# Fitting a nanobody to an acidic helical face, one mutation at a time

The target was a DUF4258 domain-containing protein from Sphingomonadaceae, possibly one domain of a longer chain. The binder was a nanobody. No binder here was made or tested in a laboratory; structures and binding effects alike were computed.

Target sequence: MIGTHYAVNAPMTNHALCRQQQRSIPQAVIDALLDFGERRPAGDGAESVYFTKRTWRRFASYVGVAVKGFERYRSCYVIEARDGTIVTAAFRH

Starting binder sequence: QVQLQESGGGLVQAGGSLRLSCAASGRTFSIRVMGWFRKAPGKEREFVAAIRLISGGTYYADSVKGRFAFSRDNAKNTVYLQMNSLKPEDTAVYYCVAARESSYYFRKPEFYDYWGQGTQVTVSS

Structure prediction before any mutation:
């Protein structure tokens, strides 16, 4: 089962568009992070969402061989505001 | 190919509680987000709550946060909305909604593929 349940061309918030460029981090990666990612508080009710070794493994098991298309994004994270807005989508360094 | 059936609506006095239920049937294995919208006379449909079925993460409109609670019974393909401290402004037809895709645009009604018929909630002052 490959990425069939993730919208590749779903609209992004203005913040996400301003910060990451549409070609750098696909919306499917953002949606995968929101479904599988580890969460930590980031102030004012916002959360940092990112893959750990464990959560990446769960994601990989879910999408199967399709995970090869996602591997370059393993270091991605998002900041999700309290209202669900994605304020940041970027690579961890 | 997915049918949603709401129940649990009714008439309640302000300050009271109701629990809405939504049972999903059909090709339910394909559903990734479920939620609730409401429609009051003279107003547009308003997002109330949603749950991401993979993570279990819940999201609420600011107007209901702290008063409404989402839960799920995975064995029965059923979600619940516990509505506490009800106010007259909560009066509306409540619609269960579901989407086949996982997306962060869950607050927009256009995101949802399936809609129930609605259940009336009336809160008297």
């Amino acid at each position: 089962m490959i990425g069939t349940h993730y919208a590749v061309n779903a609209p992004m918030t203005n913040h996400a568009l301003c910060r990451q460029q549409q070609r750098s981090i696909p919306q499917a990666v953002i949606d995968a992070l929101l479904d599988f990612g580890e969460r930590r508080p980031a102030g004012d009710g916002a959360e940092s969402v990112y893959f750990t070794k464990r959560t990446w493994r769960r994601f990989a098991s879910y999408v199967g061989v399709a995970v090869k298309g996602f591997e370059r994004y393993r270091s991605c994270y998002v900041i999700e505001a309290r209202d669900g807005t994605i304020v940041t989508a970027a690579f961890r360094h | 190919q997915v049918q949603l059936q709401e129940s649990g609506g009714g008439l309640v006095q302000a300050g009271g509680s109701l629990r809405l239920s939504c049972a999903a049937s059909g090709r339910t294995f394909s559903i990734r987000v479920m939620g609730w919208f409401r429609k009051a006379p003279g107003k547009e449909r308003e997002f109330v709550a949603a749950i991401r079925l993979i993570s279990g993460g819940t999201y609420y409109a600011d107007s209901v946060k702290g008063r409404f609670a989402f839960s799920r019974d995975n064995a029965k393909n059923t979600v619940y909305l516990q509505m506490n401290s009800l106010k007259p402004e909560d009066t509306a037809v409540y619609y269960c909604v579901a989407a086949r895709e996982s997306s962060y645009y869950f607050r927009k009604p256009e995101f949802y593929d399936y809609w129930g018929q609605g259940t009336q909630v009336t809160v008297s002052s």

Both chains were numbered sequentially, so the binder's numbers follow no antibody scheme.

## The site

The target's face mixed charge with grease. Its helices offered Q27, I30, D31, L34, D35, F36, R58 and Y62, its strands R39, E47 and E80, and its loops R82, D83, G84 and T85.

In the starting model, binder R52 (CDR2) formed a salt bridge with target D35, while I54 beside it sat against D35, F36 and Y62. In CDR3, binder Y104 covered a largely apolar patch including I30, L34 and I86. This design was the first incumbent. Each variant was built on the incumbent of its moment and compared with it.

## R107K

The first mutation was in CDR3. Binder R107 hydrogen-bonded to the backbone of target D83 and lay against that residue. Lysine kept the positive charge but changed the side chain's shape.

For the binder in complex with the target, R107K was predicted to be an affinity-reducing change, and the incumbent stayed. The model could not place K107 reliably. Since the charge was preserved, charge alone probably did not explain arginine's value here.

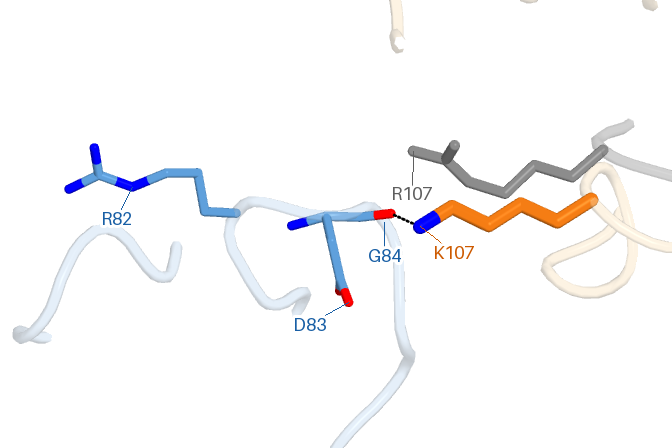
Close-up of R107K near target R82, D83 and G84, with the old side chain in gray, the new one in orange and the target's residues in blue. These views use one predicted model apiece and draw its polar contacts as dashes; a bond that most other predictions lack is treated as absent in the text.

## E101S + S102I

Two CDR3 neighbors changed together. Binder E101 only grazed target H5, while S102 hydrogen-bonded to D35.

The predicted effect of E101S + S102I on binding was detrimental, so neither mutation was carried forward. No trustworthy placement emerged for either new residue. Isoleucine cannot hydrogen-bond through its side chain, a likely handicap beside an aspartate, but the pair left the blame unassigned.

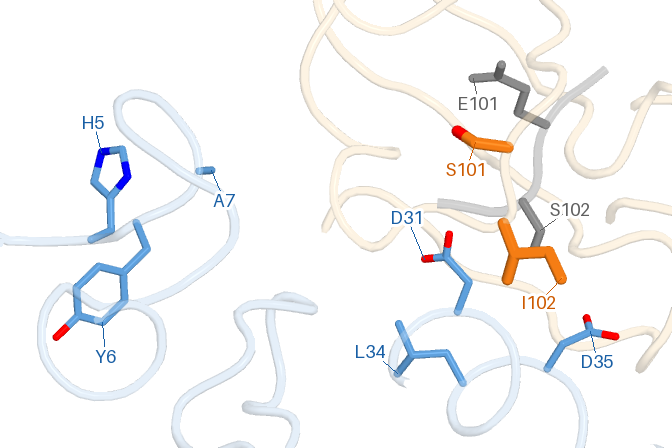
Close-up of S102I and E101S, with target H5, Y6, A7, D31, L34 and D35 drawn.

## Y59V + R100P

This variant reached into two loops. Binder Y59, in CDR2, hydrogen-bonded to target E80 and rested against it. Binder R100, in CDR3, had no lasting contact with the target.

The variant was predicted to bind the target less tightly than the incumbent, which therefore remained. Both replacements were poorly resolved. Valine had no hydroxyl with which to replace tyrosine's polar contact, a plausible cost, though proline at 100 may have contributed too.

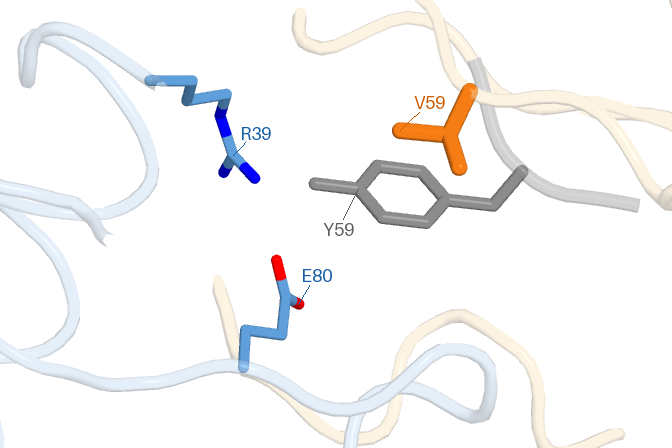
Close-up of Y59V, with target R39 and E80 drawn.

## S55G + S103T

Next came two serines. Binder S55, in CDR2, sat against target D35; S103, in CDR3, made only slight contact with D31.

The variant's affinity probably sank below the incumbent's, by the model's reckoning, and the incumbent held. Neither new residue settled into a dependable position. Glycine removed the side chain that had met D35, which may have hurt, but S103T was never separated from it.

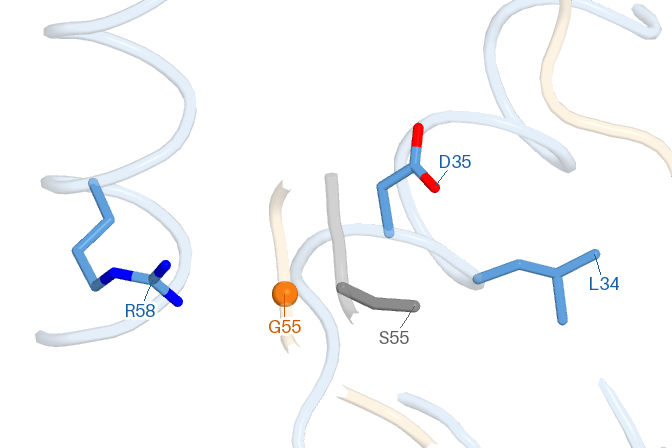
Close-up of S55G, with target L34, D35 and R58 drawn.

## R32E + I54V

Here one mutation reversed a charge and the other trimmed a greasy side chain. Binder R32, in CDR1, hydrogen-bonded to target Y62 and lay against it. Binder I54, in CDR2, touched D35, F36 and Y62.

Modelled in complex with the target, the variant was seemingly a weaker binder, and the incumbent kept its place. The contacts of E32 and V54 could not be assigned with confidence. An added negative charge near an acidic face was a likely liability, though the smaller valine could have shared in the loss.

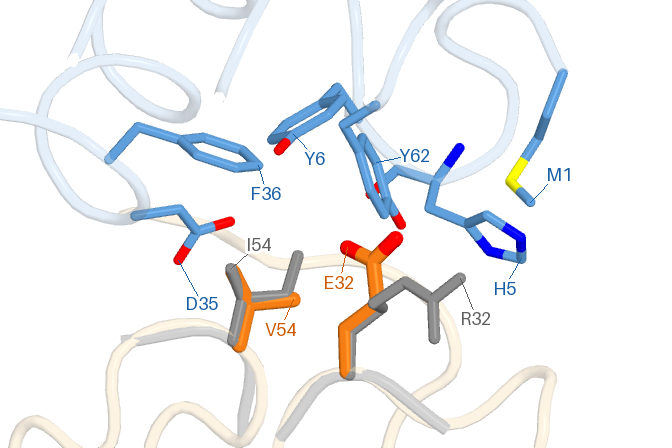
Close-up of I54V and R32E, the variant laid onto the earlier design's pose, with target M1, H5, Y6, D35, F36 and Y62 drawn.

## R100K

Binder R100 now changed alone. It had no steady partner on the target, and lysine offered the same charge.

In terms of binding the target, R100K presumably left the binder on par with the incumbent, so there was no reason to replace it. K100 found no steady partner either. The simplest inference is that this exchange took place away from the working interface.

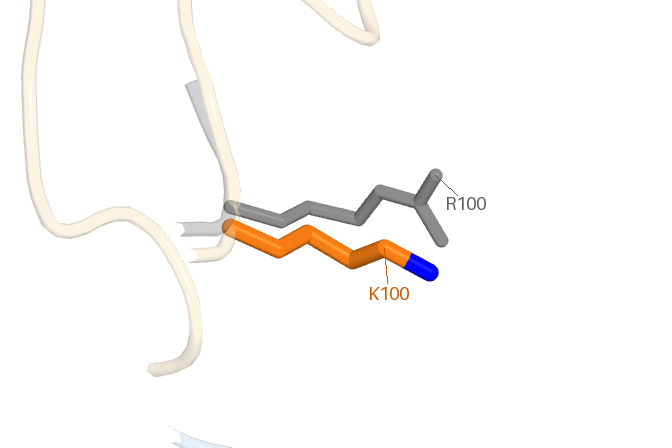
Close-up of R100K, with no target residue close enough to be drawn.

## Y104V

This mutation went to the middle of CDR3. Binder Y104 reached P11, M12, Q27, I30, L34 and I86 on the target, and its backbone hydrogen-bonded to D31. Valine was still apolar, but much smaller and no longer aromatic.

For the binder in complex with the target, Y104V was predicted to be an affinity-reducing change. The incumbent stayed, and V104 had no well-defined placement. Valine was probably too small to cover the same patch.

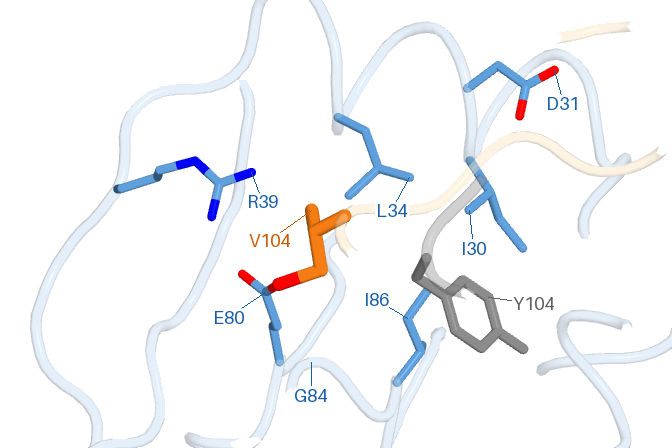
Close-up of Y104V, with target I30, D31, L34, R39, E80, G84 and I86 drawn.

## R52N

Back in CDR2, binder R52 lay against target L34 and formed its salt bridge with D35. Asparagine was polar but uncharged.

The predicted effect of R52N on binding was detrimental, and arginine was retained. The model offered no reliable position for N52. Losing the positive charge opposite an aspartate was the likely reason.

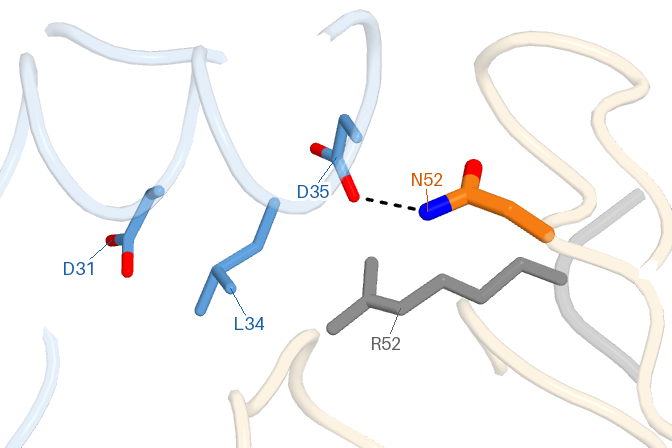
Close-up of R52N, with target D31, L34 and D35 drawn.

## Y104G + F111H

Position 104 returned, this time with a partner. Binder Y104 still had the broad contacts just described. F111, also in CDR3, had no steady contact with the target. Glycine would strip away the whole side chain at 104.

The variant was predicted to bind the target more tightly than the incumbent, and became the new one. The binder's pose shifted. G104 merely brushed A10 and P11, and H111 gained no steady contact. Elsewhere, binder R52 exchanged its salt bridge with D35 for one with E80, though it now also sat near the like-charged R39, and S102 packed against D31. Removing bulk at 104 may have allowed the shift, but the two mutations were not tested apart.

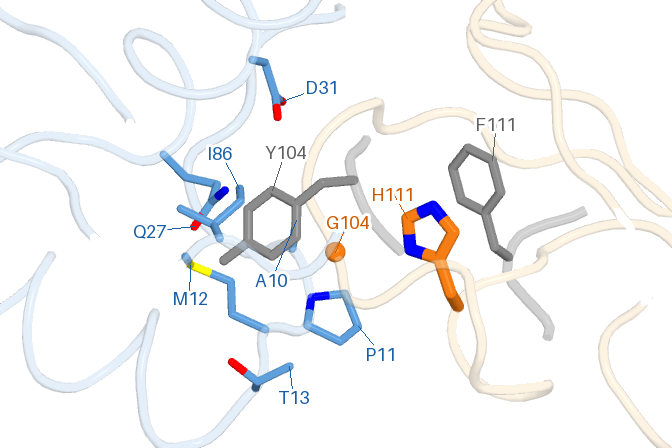
Close-up of Y104G and F111H, with target A10, P11, M12, T13, Q27, D31 and I86 drawn.

## G104L

With glycine now in place, binder position 104 touched target A10 and P11 only lightly. Leucine put an apolar side chain back.

The variant's affinity probably sank far below the incumbent's, so glycine stayed. L104 could not be placed with confidence. In the shifted pose, the added bulk was probably unwelcome.

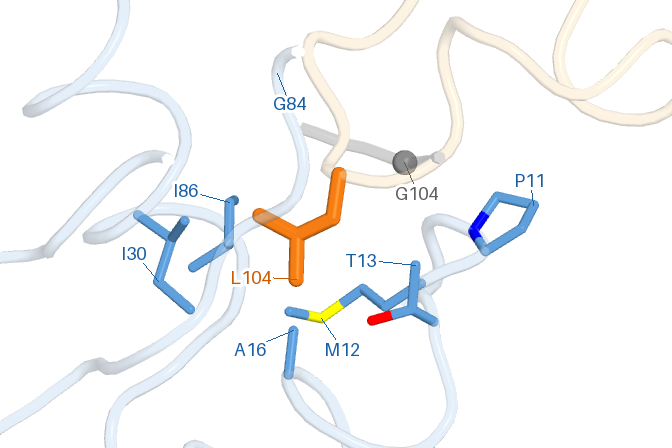
Close-up of G104L, the variant laid onto the earlier design's pose, with target P11, M12, T13, A16, I30, G84 and I86 drawn.

## E101Y

In the incumbent, binder E101 made faint contact with target A7 and D31. Tyrosine exchanged a negative charge for a large aromatic ring.

Modelled in complex with the target, the variant was seemingly a stronger binder, and it became the incumbent. Y101 now packed against D31. Replacing an acid beside an aspartate with a neutral, broader side chain was the likely benefit.

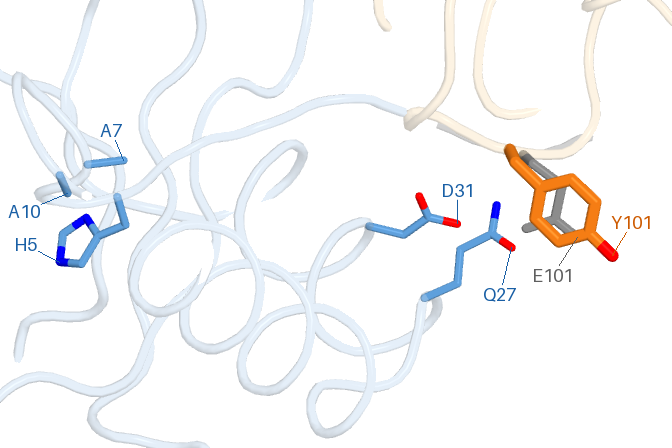
Close-up of E101Y, with target H5, A7, A10, Q27 and D31 drawn.

## S102D

By now binder S102 was well connected: its backbone hydrogen-bonded to target D31, its side chain did so to D35, and it packed against L34. Aspartate was only a little larger, but charged.

In terms of binding the target, S102D presumably made the binder far inferior to the incumbent, which remained. D102 had no clear placement. A negative charge facing two aspartates probably met repulsion.

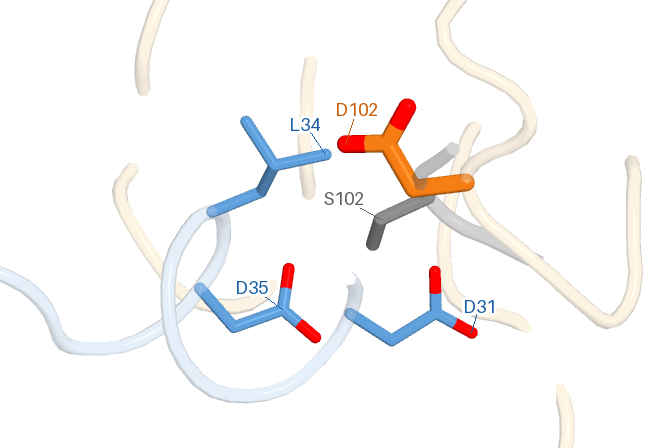
Close-up of S102D, the variant laid onto the earlier design's pose, with target D31, L34 and D35 drawn.

## S102N + R107H

Asparagine tested a neutral polar group at 102, where serine held the contacts to D31, L34 and D35. Alongside it, histidine replaced binder R107, which hydrogen-bonded to the backbone of target D83 and packed on that residue.

For the binder in complex with the target, the pair was predicted to be a strongly affinity-reducing change, and the incumbent stood. Yet N102 kept serine's partners and added a hydrogen bond to D31's backbone. H107 kept its packing on D83 but lost the hydrogen bond. That loss may have mattered; the contacts do not fully explain so large a drop.

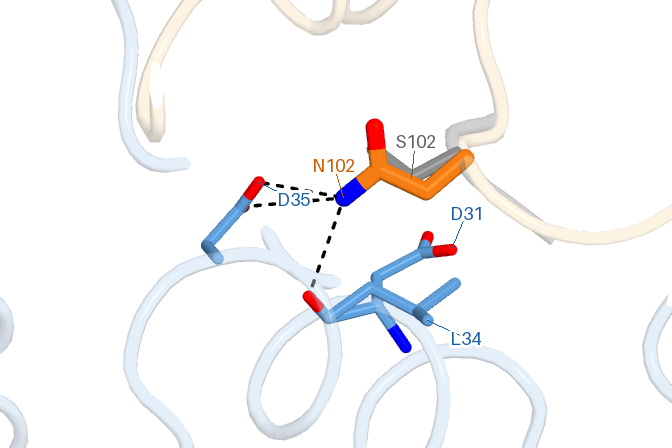
Close-up of S102N, the old binder laid onto the new pose, with target D31, L34 and D35 drawn.

## S102E + R107N

The same two binder positions changed again, from the same starting contacts. Glutamate brought a longer acid to 102, and asparagine removed the charge at 107.

The predicted effect of S102E + R107N on binding was strongly detrimental, and neither mutation was kept. Both new residues were left without a dependable pose. Acid near D31 and D35 was again a likely problem, with R107N an unseparated second suspect.

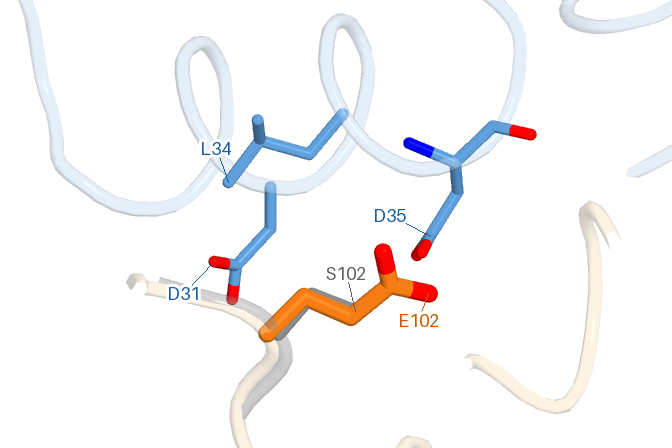
Close-up of S102E, the variant laid onto the earlier design's pose, with target D31, L34 and D35 drawn.

## I54A + Y105F

Binder I54 still touched target D35, F36 and Y62. Y105, in CDR3, just reached T85. Alanine shortened the first side chain; phenylalanine removed the second one's hydroxyl.

The variant was predicted to bind the target far less tightly than the incumbent, which was retained. The pose moved, A54 kept D35 and F36 but lost Y62, and F105 packed on H15. Alanine's smaller apolar surface was a probable cost, though Y105F clouds the reading.

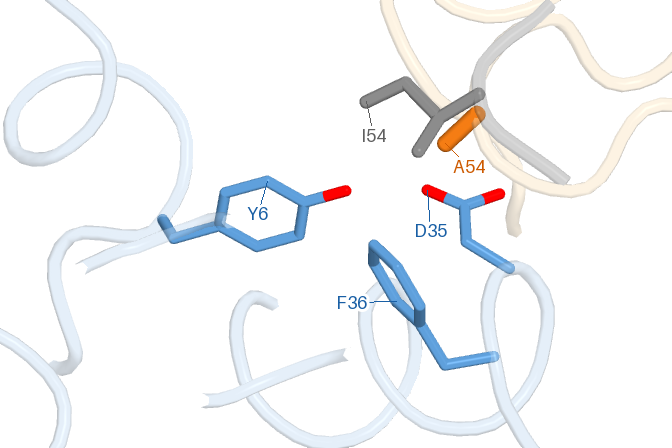
Close-up of I54A, the old binder laid onto the new pose, with target Y6, D35 and F36 drawn.

## S102R

Binder S102 still bridged D31, L34 and D35. If acids suited this spot poorly, would a positive charge do better beside two aspartates?

The variant's affinity probably sank far below the incumbent's, and serine remained. R102 never settled into a clear position. Opposite charge was evidently not enough in the model; arginine's size may have been the obstacle.

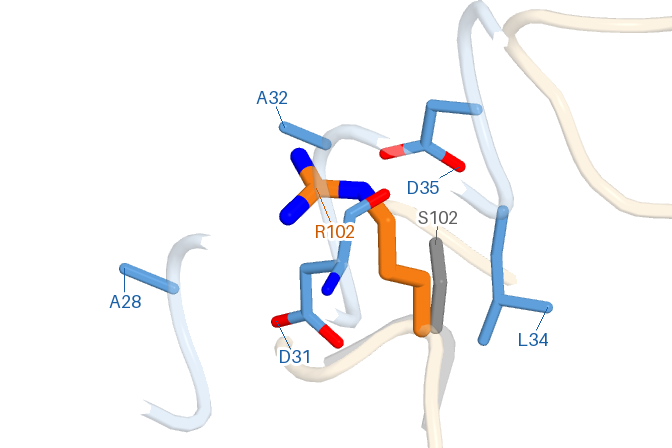
Close-up of S102R, the variant laid onto the earlier design's pose, with target A28, D31, A32, L34 and D35 drawn.

## S55Y

Binder S55 packed against target D35. Tyrosine kept a hydroxyl and added a large aromatic ring.

Modelled in complex with the target, the variant was seemingly a stronger binder, and it replaced the incumbent. Y55 packed on both D35 and R39. The wider contact offered by a larger side chain was the likely gain.

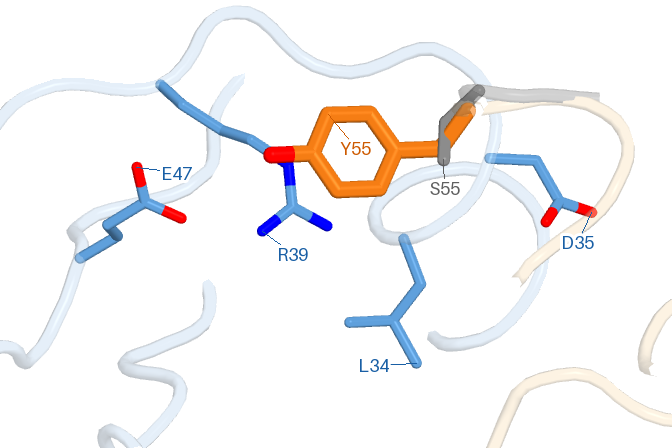
Close-up of S55Y, with target L34, D35, R39 and E47 drawn.

## The best design

That last variant was the best overall. It carried S55Y, E101Y, Y104G and F111H, and was predicted to bind far better than the starting design, with a confidently modelled interface.

Final binder sequence: QVQLQESGGGLVQAGGSLRLSCAASGRTFSIRVMGWFRKAPGKEREFVAAIRLIYGGTYYADSVKGRFAFSRDNAKNTVYLQMNSLKPEDTAVYYCVAARYSSGYFRKPEHYDYWGQGTQVTVSS

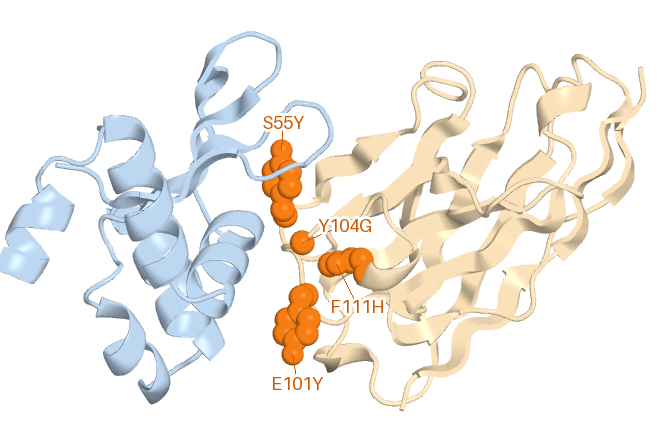
The whole final complex, with the target in pale blue, the binder in pale orange and the side chains that differ from the start shown as orange spheres.

## What this target wants from a binder

The predictions favored positive charge and well-placed aromatic rings against the target's acidic face. In the final model, binder R32 formed a salt bridge with D35 and R52 formed one with E80. Arginine was favored at both positions: R52N lost alone, while R32E lost only in company.

At 54, they favored isoleucine's full apolar side chain against D35, F36 and Y62, although both smaller replacements came with other mutations. At 55, tyrosine beat serine, reaching D35 and R39. Tyrosine at 59 held E80 and also touched G84; its valine replacement lost in a pair.

In CDR3, they favored tyrosine at 101, packed on D31, and small, neutral serine at 102. Aspartate and arginine each failed there alone; isoleucine, asparagine and glutamate failed in pairs. S103 added hydrogen bonds to Q27 and D31. Arginine at 107 outperformed lysine directly, and packed on D83 in the final model.

Position 104 depended on the pose. Tyrosine beat valine in the original arrangement, while glycine beat leucine in the shifted one. Glycine's arrival with F111H leaves the credit shared.

For a next design, the predictions favor keeping the arginines, using broad aromatics at 55 and 101, and leaving 102 small. They advise against acids facing D31 and D35, and against restoring bulk at 104 once the binder has shifted.